Mutating a minibinder against a ChrR-like cupin protein

A tyrosine in a loop near the target's C-terminus stood out at the binding site, with hydrophobic side chains of the starting binder gathered around it. The target was a ChrR-like cupin domain-containing protein from Bacillales, and the binder was an 84-residue helical miniprotein. Every structure and binding effect described here was predicted by computer, and none was measured.

Target sequence: METENKHKLIKWEEMNWEPGIYENTEMSYLYEDEQGRLCFLVKLHPGSFIPMHDHPRREFAYLIKGDLILNENEVMKEGDFLTAGLAESHDVRTENGALLYVFIDYHVIRQRIVEIETTS

Starting binder: SEEEREREKERLKREALRRTLKNREKVAKMTFREARKKFFKVLREMIKEMKERGESTEVLLSSVPLLFLAFVEALFEIKEEAKQ

Predicted structure:
Amino acid sequence: METENKHKLIKWEEMNWEPGIYENTEMSYLYEDEQGRLCFLVKLHPGSFIPMHDHPRREFAYLIKGDLILNENEVMKEGDFLTAGLAESHDVRTENGALLYVFIDYHVIRQRIVEIETTS
Amino acid sequence: SEEEREREKERLKREALRRTLKNREKVAKMTFREARKKFFKVLREMIKEMKERGESTEVLLSSVPLLFLAFVEALFEIKEEAKQ
């Protein structure tokens, strides 16, 4: 039933890319489970900008390719690692494009039981 | 101002939750993946509508992680982030 243990291998050529929420970005969701663990890639095309944002769940990011500018003057280069949590805000720019891996754990315990009846 | 910005964040949070959770009374279990997909579909629709009305999307785009967490909390019991 739910006890089968199967690893997952996702080949580069099998990845599904969809438009990101930010202009000039694409997302590929590599892994997500019912515990709320989420792994994805962000492809930032040249000129992409992600506005200043906070991280209410800690984000772990690895820059696979390209470079990013954080908070106007901090450069993240290919091979660099970044982590950001609550009250650790940044914006993100790239002039030449970038490919970023991101992991976030939402720590889901269970789906909520819906208590709302359909009556008035 | 910062007060105006916070009020706009709350407005956007409520609207995104309202749209995303509209049919919860019909009680279909939603996996984390399905919930994520639905939330971001709603968010893209809100952005499109705001742009059509000539409204700024800056607060919404700055709030995406906060809005998504609020949505997750509405559908799922979650553990506070571990303090390790």

That tyrosine, Y106, met binder residues F32, F68 and L69. The binder's third helix ran past target E32, Y29 and I21, while its fourth reached Y22, the P51–R57 loop and the stretch from Y106 to R112. All mutations were made in the binder, each time on the best design so far.

Round 1. L66H and F68M changed helix 4, where L66 had grazed target P56 and F68 had rested against Y106. Computed binding fell sharply. The variant could not be placed reliably on the target, so there were no new contacts to explain the loss or assign it to either mutation.

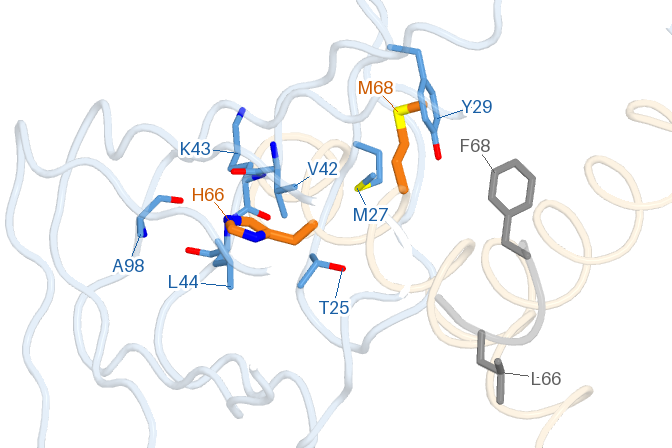
L66H and F68M overlaid on the earlier pose, with old side chains gray, new ones orange and target residues, including M27, Y29 and V42, blue. Only one of the repeated predictions is pictured each time, with dashes for its possible hydrogen bonds; the description keeps to bonds found in a majority of the models.

Round 2. K51G, E73R, K79L and E81L were combined. K51 had formed a salt bridge with target E23, E73 a backbone hydrogen bond with R112, and K79 backbone hydrogen bonds with R57 and H107; E81 had touched R57. Predicted affinity was far lower, and no dependable pose emerged. Trading a salt bridge for a helix-weakening glycine may have contributed.

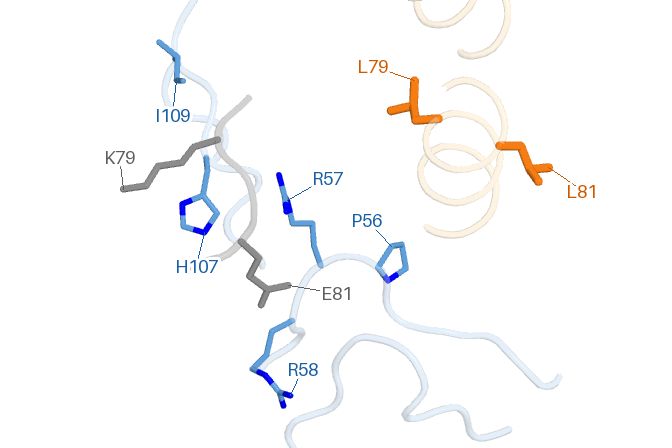
K79L and E81L on the earlier pose, with target R57, H107 and I109.

Round 3. P65Q replaced a helix 4 proline that had sat against target H53 and P56. Computed binding went down steeply, leaving the binder's position uncertain. In the starting design, the compact ring may have fitted this loop better than a flexible, polar glutamine.

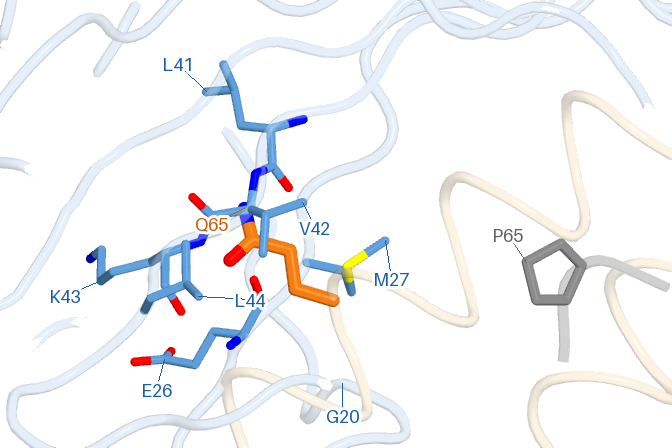
P65Q on the earlier pose, with target G20, M27 and V42.

Round 4. P65Q was paired with F76S, also in helix 4. The proline had contacted target H53 and P56, and F76 had lain against V108 and Q111, with a backbone hydrogen bond to R112. The result was much lower predicted affinity and no settled pose. Because P65Q had done that alone, little could be learned about the serine.

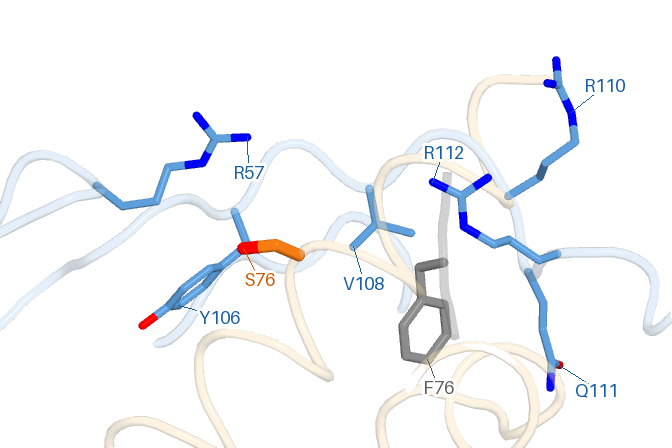
F76S on the earlier pose, with target V108, Q111 and R112.

Round 5. F68L altered the helix 4 phenylalanine that had leaned on target Y106. Computed binding dropped a long way, and the complex was not modelled with confidence. Hydrophobicity alone apparently did not suffice in the starting design, which may have needed the ring's broad surface; round 1 had also removed that ring.

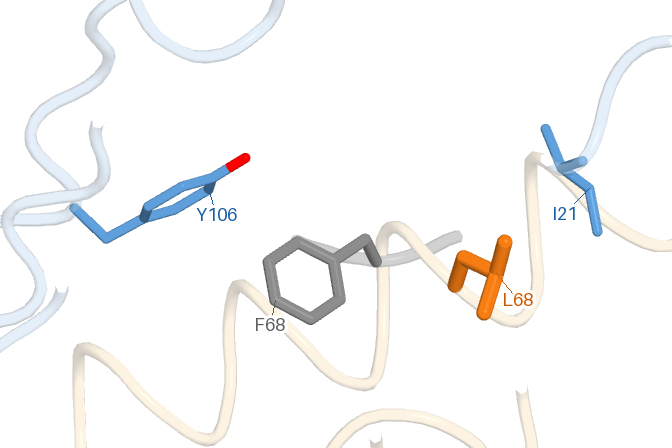
F68L on the earlier pose, with target I21 and Y106.

Round 6. P65F put an aromatic side chain in place of the proline beside target H53 and P56. Predicted affinity was much lower, with no trustworthy pose. Since glutamine and phenylalanine fared alike, proline's size or backbone geometry probably mattered more than polarity in this design.

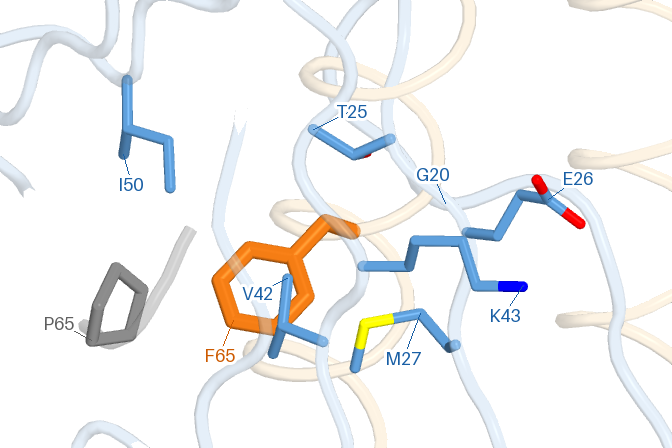
P65F on the earlier pose, with target T25, M27 and I50.

Round 7. K29H, R44M, V64H and E77Y spanned helices 2 to 4. K29 had brushed target Q111, R44 had grazed P19 and I21, and V64 had lightly met I21 and Y22. E77 had shared backbone hydrogen bonds with I109 and R110 and a salt bridge with R110. A large fall in computed binding followed, and the pose was unresolved. The loss of E77's charge was one possible cause.

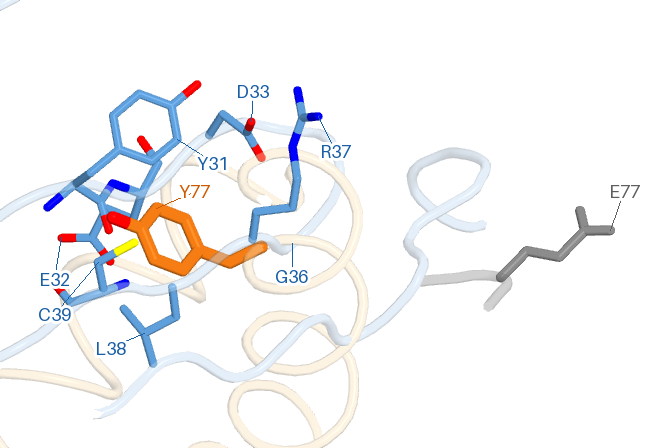
E77Y on the earlier pose, with target E32, G36 and L38.

Round 8. T31Y changed the loop residue just before helix 3, which had rested on target E34. Predicted affinity came out far lower. No reliable structure showed why, though a bulky ring could have crowded the loop or removed a threonine cap from the start of the helix.

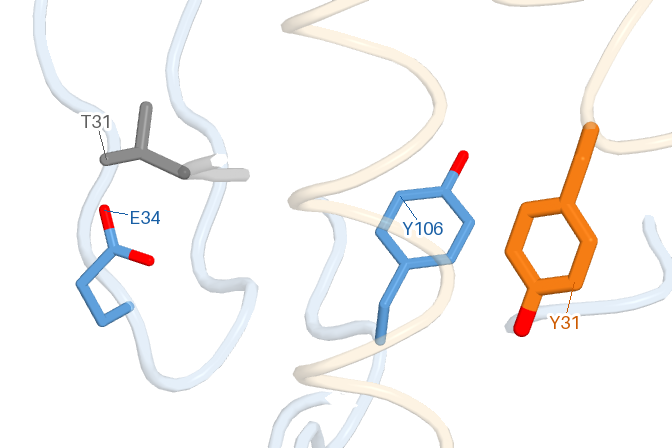
T31Y on the earlier pose, with target E34 and Y106.

Round 9. P65Q and L66H changed neighbors in helix 4; P65 had met target H53 and P56, and L66 had just reached P56. Computed binding went down heavily, without a credible pose. The histidine evidently did not offset the loss seen with P65Q alone.

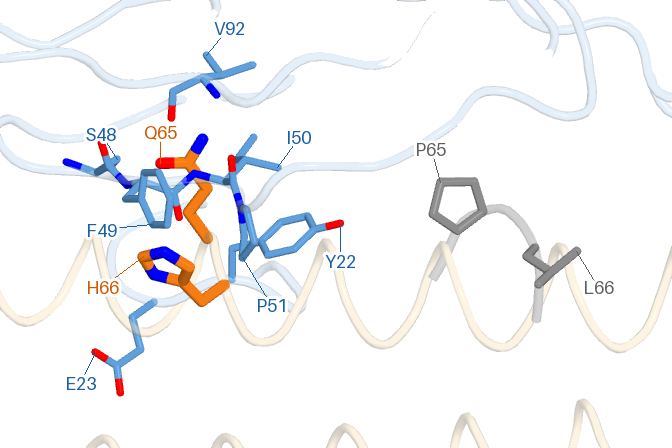
P65Q and L66H on the earlier pose, with target Y22, F49 and P51.

Round 10. F32V and F76M replaced two phenylalanines. F32, in helix 3, had contacted target G36, Y106 and V108, and F76 had contacted V108 and Q111; their backbones had hydrogen-bonded to E34 and R112, respectively. Predicted affinity was far lower. The binder shifted, leaving V32 only skimming target E32 to E34 while M76 lay against E34 and V108. New salt bridges from binder R33 and R36 to target E18 did not make up the loss. Valine may have been too short, although its effect was not isolated.

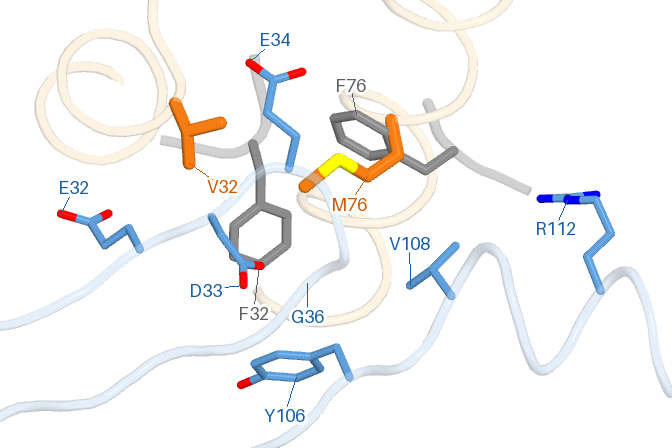
F32V and F76M with target E32, E34, Y106 and V108.

Round 11. M30N, in a loop, accompanied L69W, L75T and K79E in helix 4. M30 had grazed target Q111, and L69 had nestled among P56, R57 and Y106. Backbone hydrogen bonds had joined L75 to R112 and K79 to R57 and H107. Computed binding fell greatly, and no clear placement was found. Tryptophan may have overfilled the leucine's space, among other possible causes.

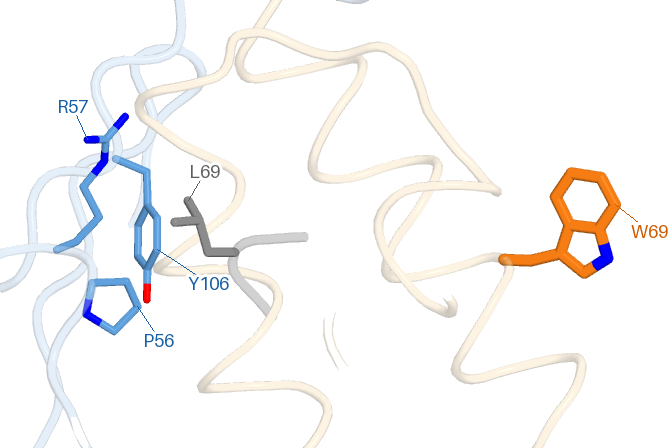
L69W on the earlier pose, with target P56, R57 and Y106.

Round 12. S62A and L75Y were made in helix 4, where S62 had hydrogen-bonded to the backbone of target M52 and L75 had paired backbones with R112. Predicted affinity was higher, and both mutations were kept. In a shifted pose, A62 only brushed M52 and H53, while Y75 hydrogen-bonded to E34. Binder F32 left target G36 and Y106 for E32, and binder R36 gained a salt bridge with E18. Tyrosine's reach and hydroxyl plausibly stabilized this arrangement, though the round did not separate the two mutations.

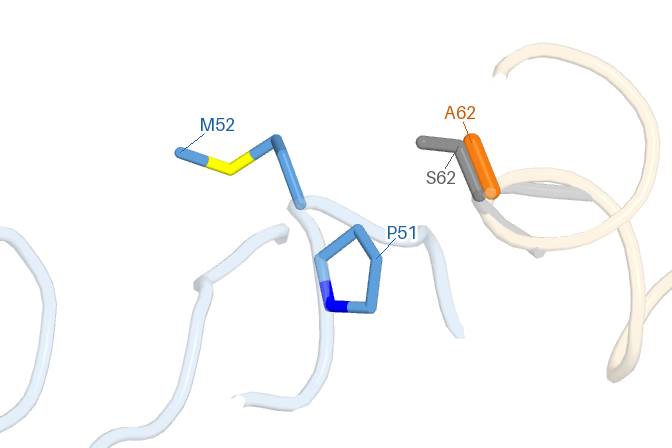
S62A with target P51 and M52.

Round 13. P65Q was applied to the updated design, in which the proline still lay against target H53 and P56. Computed binding was about the same, and proline was retained. Q65 touched P56 and hydrogen-bonded to E59, while helix 3 lost contacts with target Y29 and I21. The contrast with round 3 suggested that the shifted pose could accommodate glutamine.

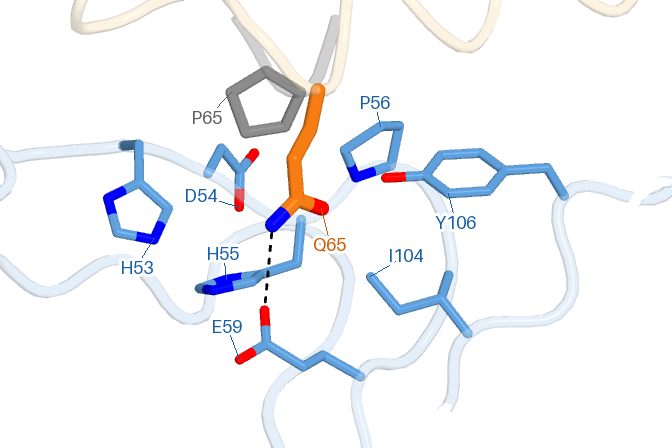
P65Q with target H53, P56 and E59.

Round 14. R33S and F40N in helix 3 joined L66H and F68M in helix 4. R33 had formed a salt bridge with target E32 and a hydrogen bond to the Y29 backbone. F40 had grazed I21 and Y29, L66 had grazed P56, and F68 had pressed on L38 and Y106. Computed binding went up, and all four were carried forward. S33 hydrogen-bonded to E32, N40 to Y29 and H66 to D54, while M68 stayed against Y106. Binder R44 also engaged target P19 and I21. Turning marginal hydrophobic contacts into polar pairings probably helped. L66H and F68M had fared badly in round 1, so their effect seemed to depend on the pose or the accompanying mutations.

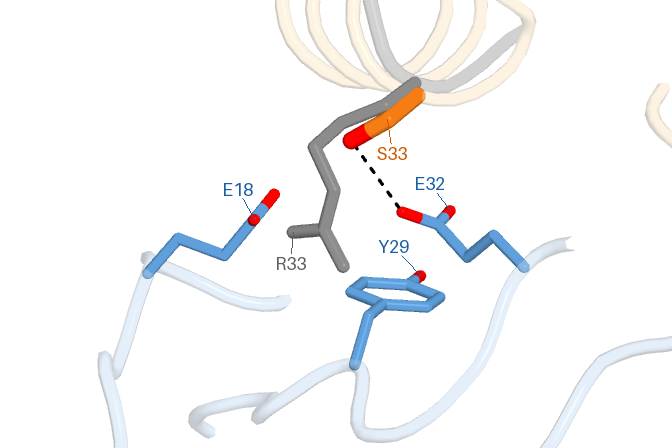
R33S with target E18, Y29 and E32.

Round 15. A62S, H66N, V72A and E77K all fell in helix 4. A62 had brushed target M52 and H53, H66 had bonded to D54 and touched P56, V72 had met Y106 and V108, and E77 had lacked a steady partner. Predicted affinity hardly changed, and none was adopted. S62 regained the hydrogen bond to M52, but N66 kept only P56 and A72 scarcely reached Y106. Gains and losses may have cancelled.

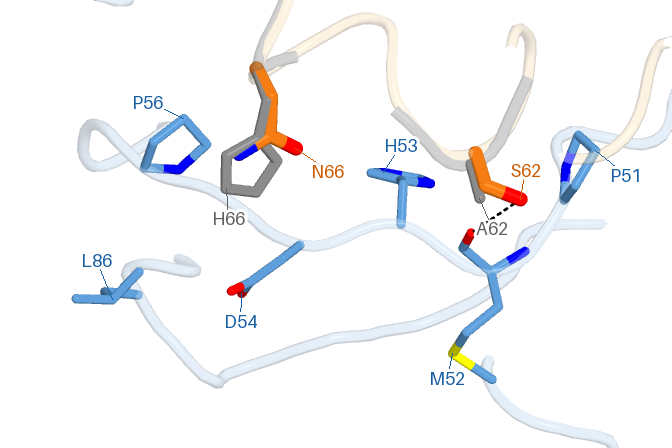
H66N and A62S with target M52, D54 and P56.

Round 16. F32M, R44I, A62I and E73A involved helices 3 and 4. F32 had contacted target E32, E34 and L38, and R44 had held P19 and I21. A62 had lain lightly on M52 and H53, and E73 had formed a salt bridge with R57. Computed binding went far down, and the pose became unreliable. Lost aromatic packing, lost polar bonds or crowding at position 62 could each have contributed.

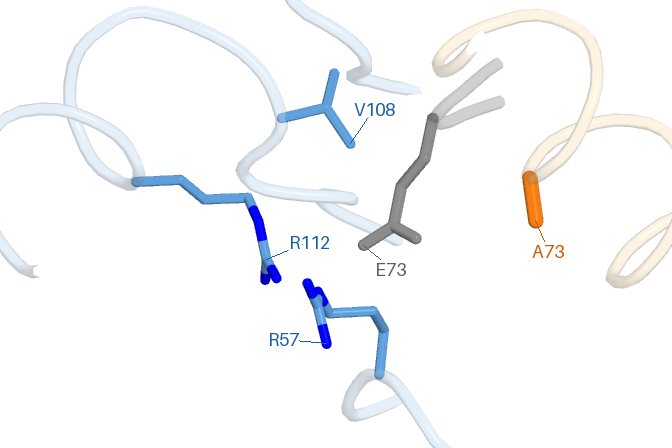
E73A on the earlier pose, with target R57, V108 and R112.

Round 17. S33R, A62S, H66F and M68I were tested together. S33 had hydrogen-bonded to target E32 and H66 to D54, while A62 had skimmed M52 and H53 and M68 had touched Y106. Predicted affinity stayed roughly level, and the best design so far was unchanged. R33 recovered its bonds to E32 and Y29, S62 made only glancing contact, F66 covered D54 and P56, and I68 met Y106. These positions seemed to tolerate alternatives in this pose, although opposing effects could have been hidden.

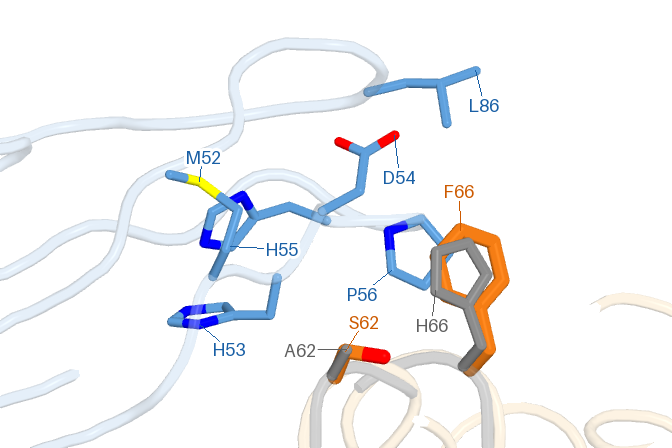
H66F and A62S with target M52, H53, D54 and P56.

Round 18. Y75L restored the original leucine where tyrosine had hydrogen-bonded to target E34. Computed binding fell steeply. The binder moved and L75 merely grazed Q111; binder F32 lost its backbone bond to E34 and returned to Y106, and binder R36 lost its salt bridge with E18. This single mutation undid several changes from round 12, supporting the inference that Y75 anchored that pose.

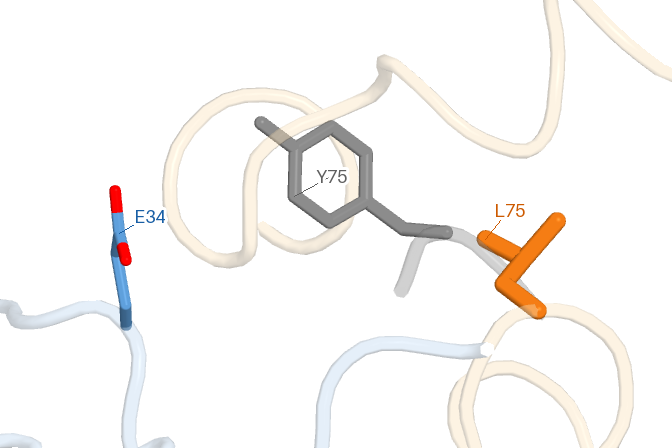
Y75L with target E34.

Round 19. F76S replaced the helix 4 phenylalanine that had come to lie against target E34, G36 and V108. Predicted affinity was higher, and the mutation was kept. S76 only brushed V108 and R110, and binder E73 lost its salt bridge with R57, but binder F32 gained packing against D33, E34 and G36. Removing one ring probably let the other settle more closely onto that turn of the target.

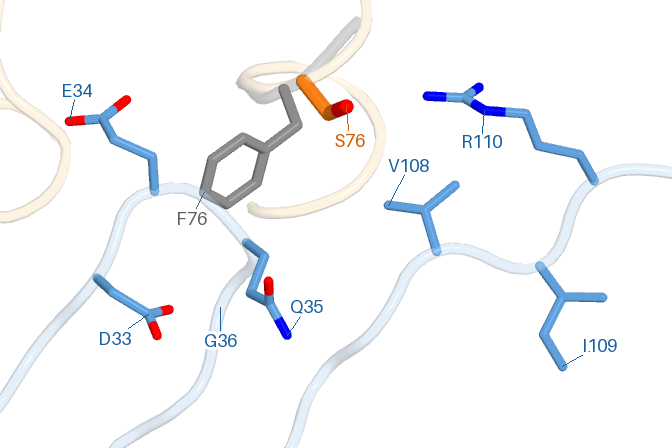
F76S with target D33, E34, G36 and V108.

The round 19 design was the best overall, carrying R33S, F40N, S62A, L66H, F68M, L75Y and F76S. Its predicted affinity was far higher than that of the start, and its interface was modelled with confidence.

Final binder: SEEEREREKERLKREALRRTLKNREKVAKMTFSEARKKFNKVLREMIKEMKERGESTEVLLASVPHLMLAFVEAYSEIKEEAKQ

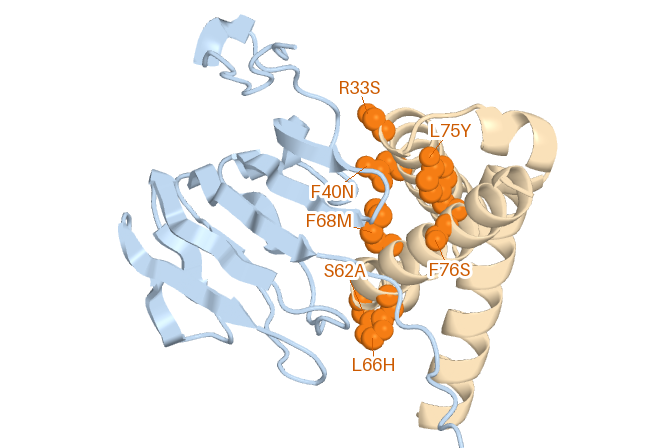
The final complex, with the target pale blue, the binder pale orange and side chains that differ from the start as orange spheres.

The predictions favored a binder that held the target's acidic E32–G36 turn with a phenylalanine at position 32 and a tyrosine at 75 hydrogen-bonded to E34, alongside a small residue at 76. Single mutations supported the choices at 75 and 76, whereas F32 was only changed in combination. Along helix 3, the favored design paired R36 with target E18 and E32, and K51 with E23, and offered hydrogen bonds from S33 to E32, N40 to Y29 and R44 to the P19 backbone.

Nonpolar side chains carried most of the remaining interface: binder L43 on target I21, L61 and V64 on Y22, P65 on H53 and P56, and M68, L69 and V72 around Y106. At binder position 66, histidine added a hydrogen bond to D54, though alternatives were tolerated in combination. The predictions argued against leucine at 75 in the later pose, tyrosine at 31 in the starting pose and, less certainly, replacing F32 or enlarging L69. They accepted substitutions at 65 and 68 only after the pose had shifted, so a side chain's suitability depended on how the rest of the binder sat on the target.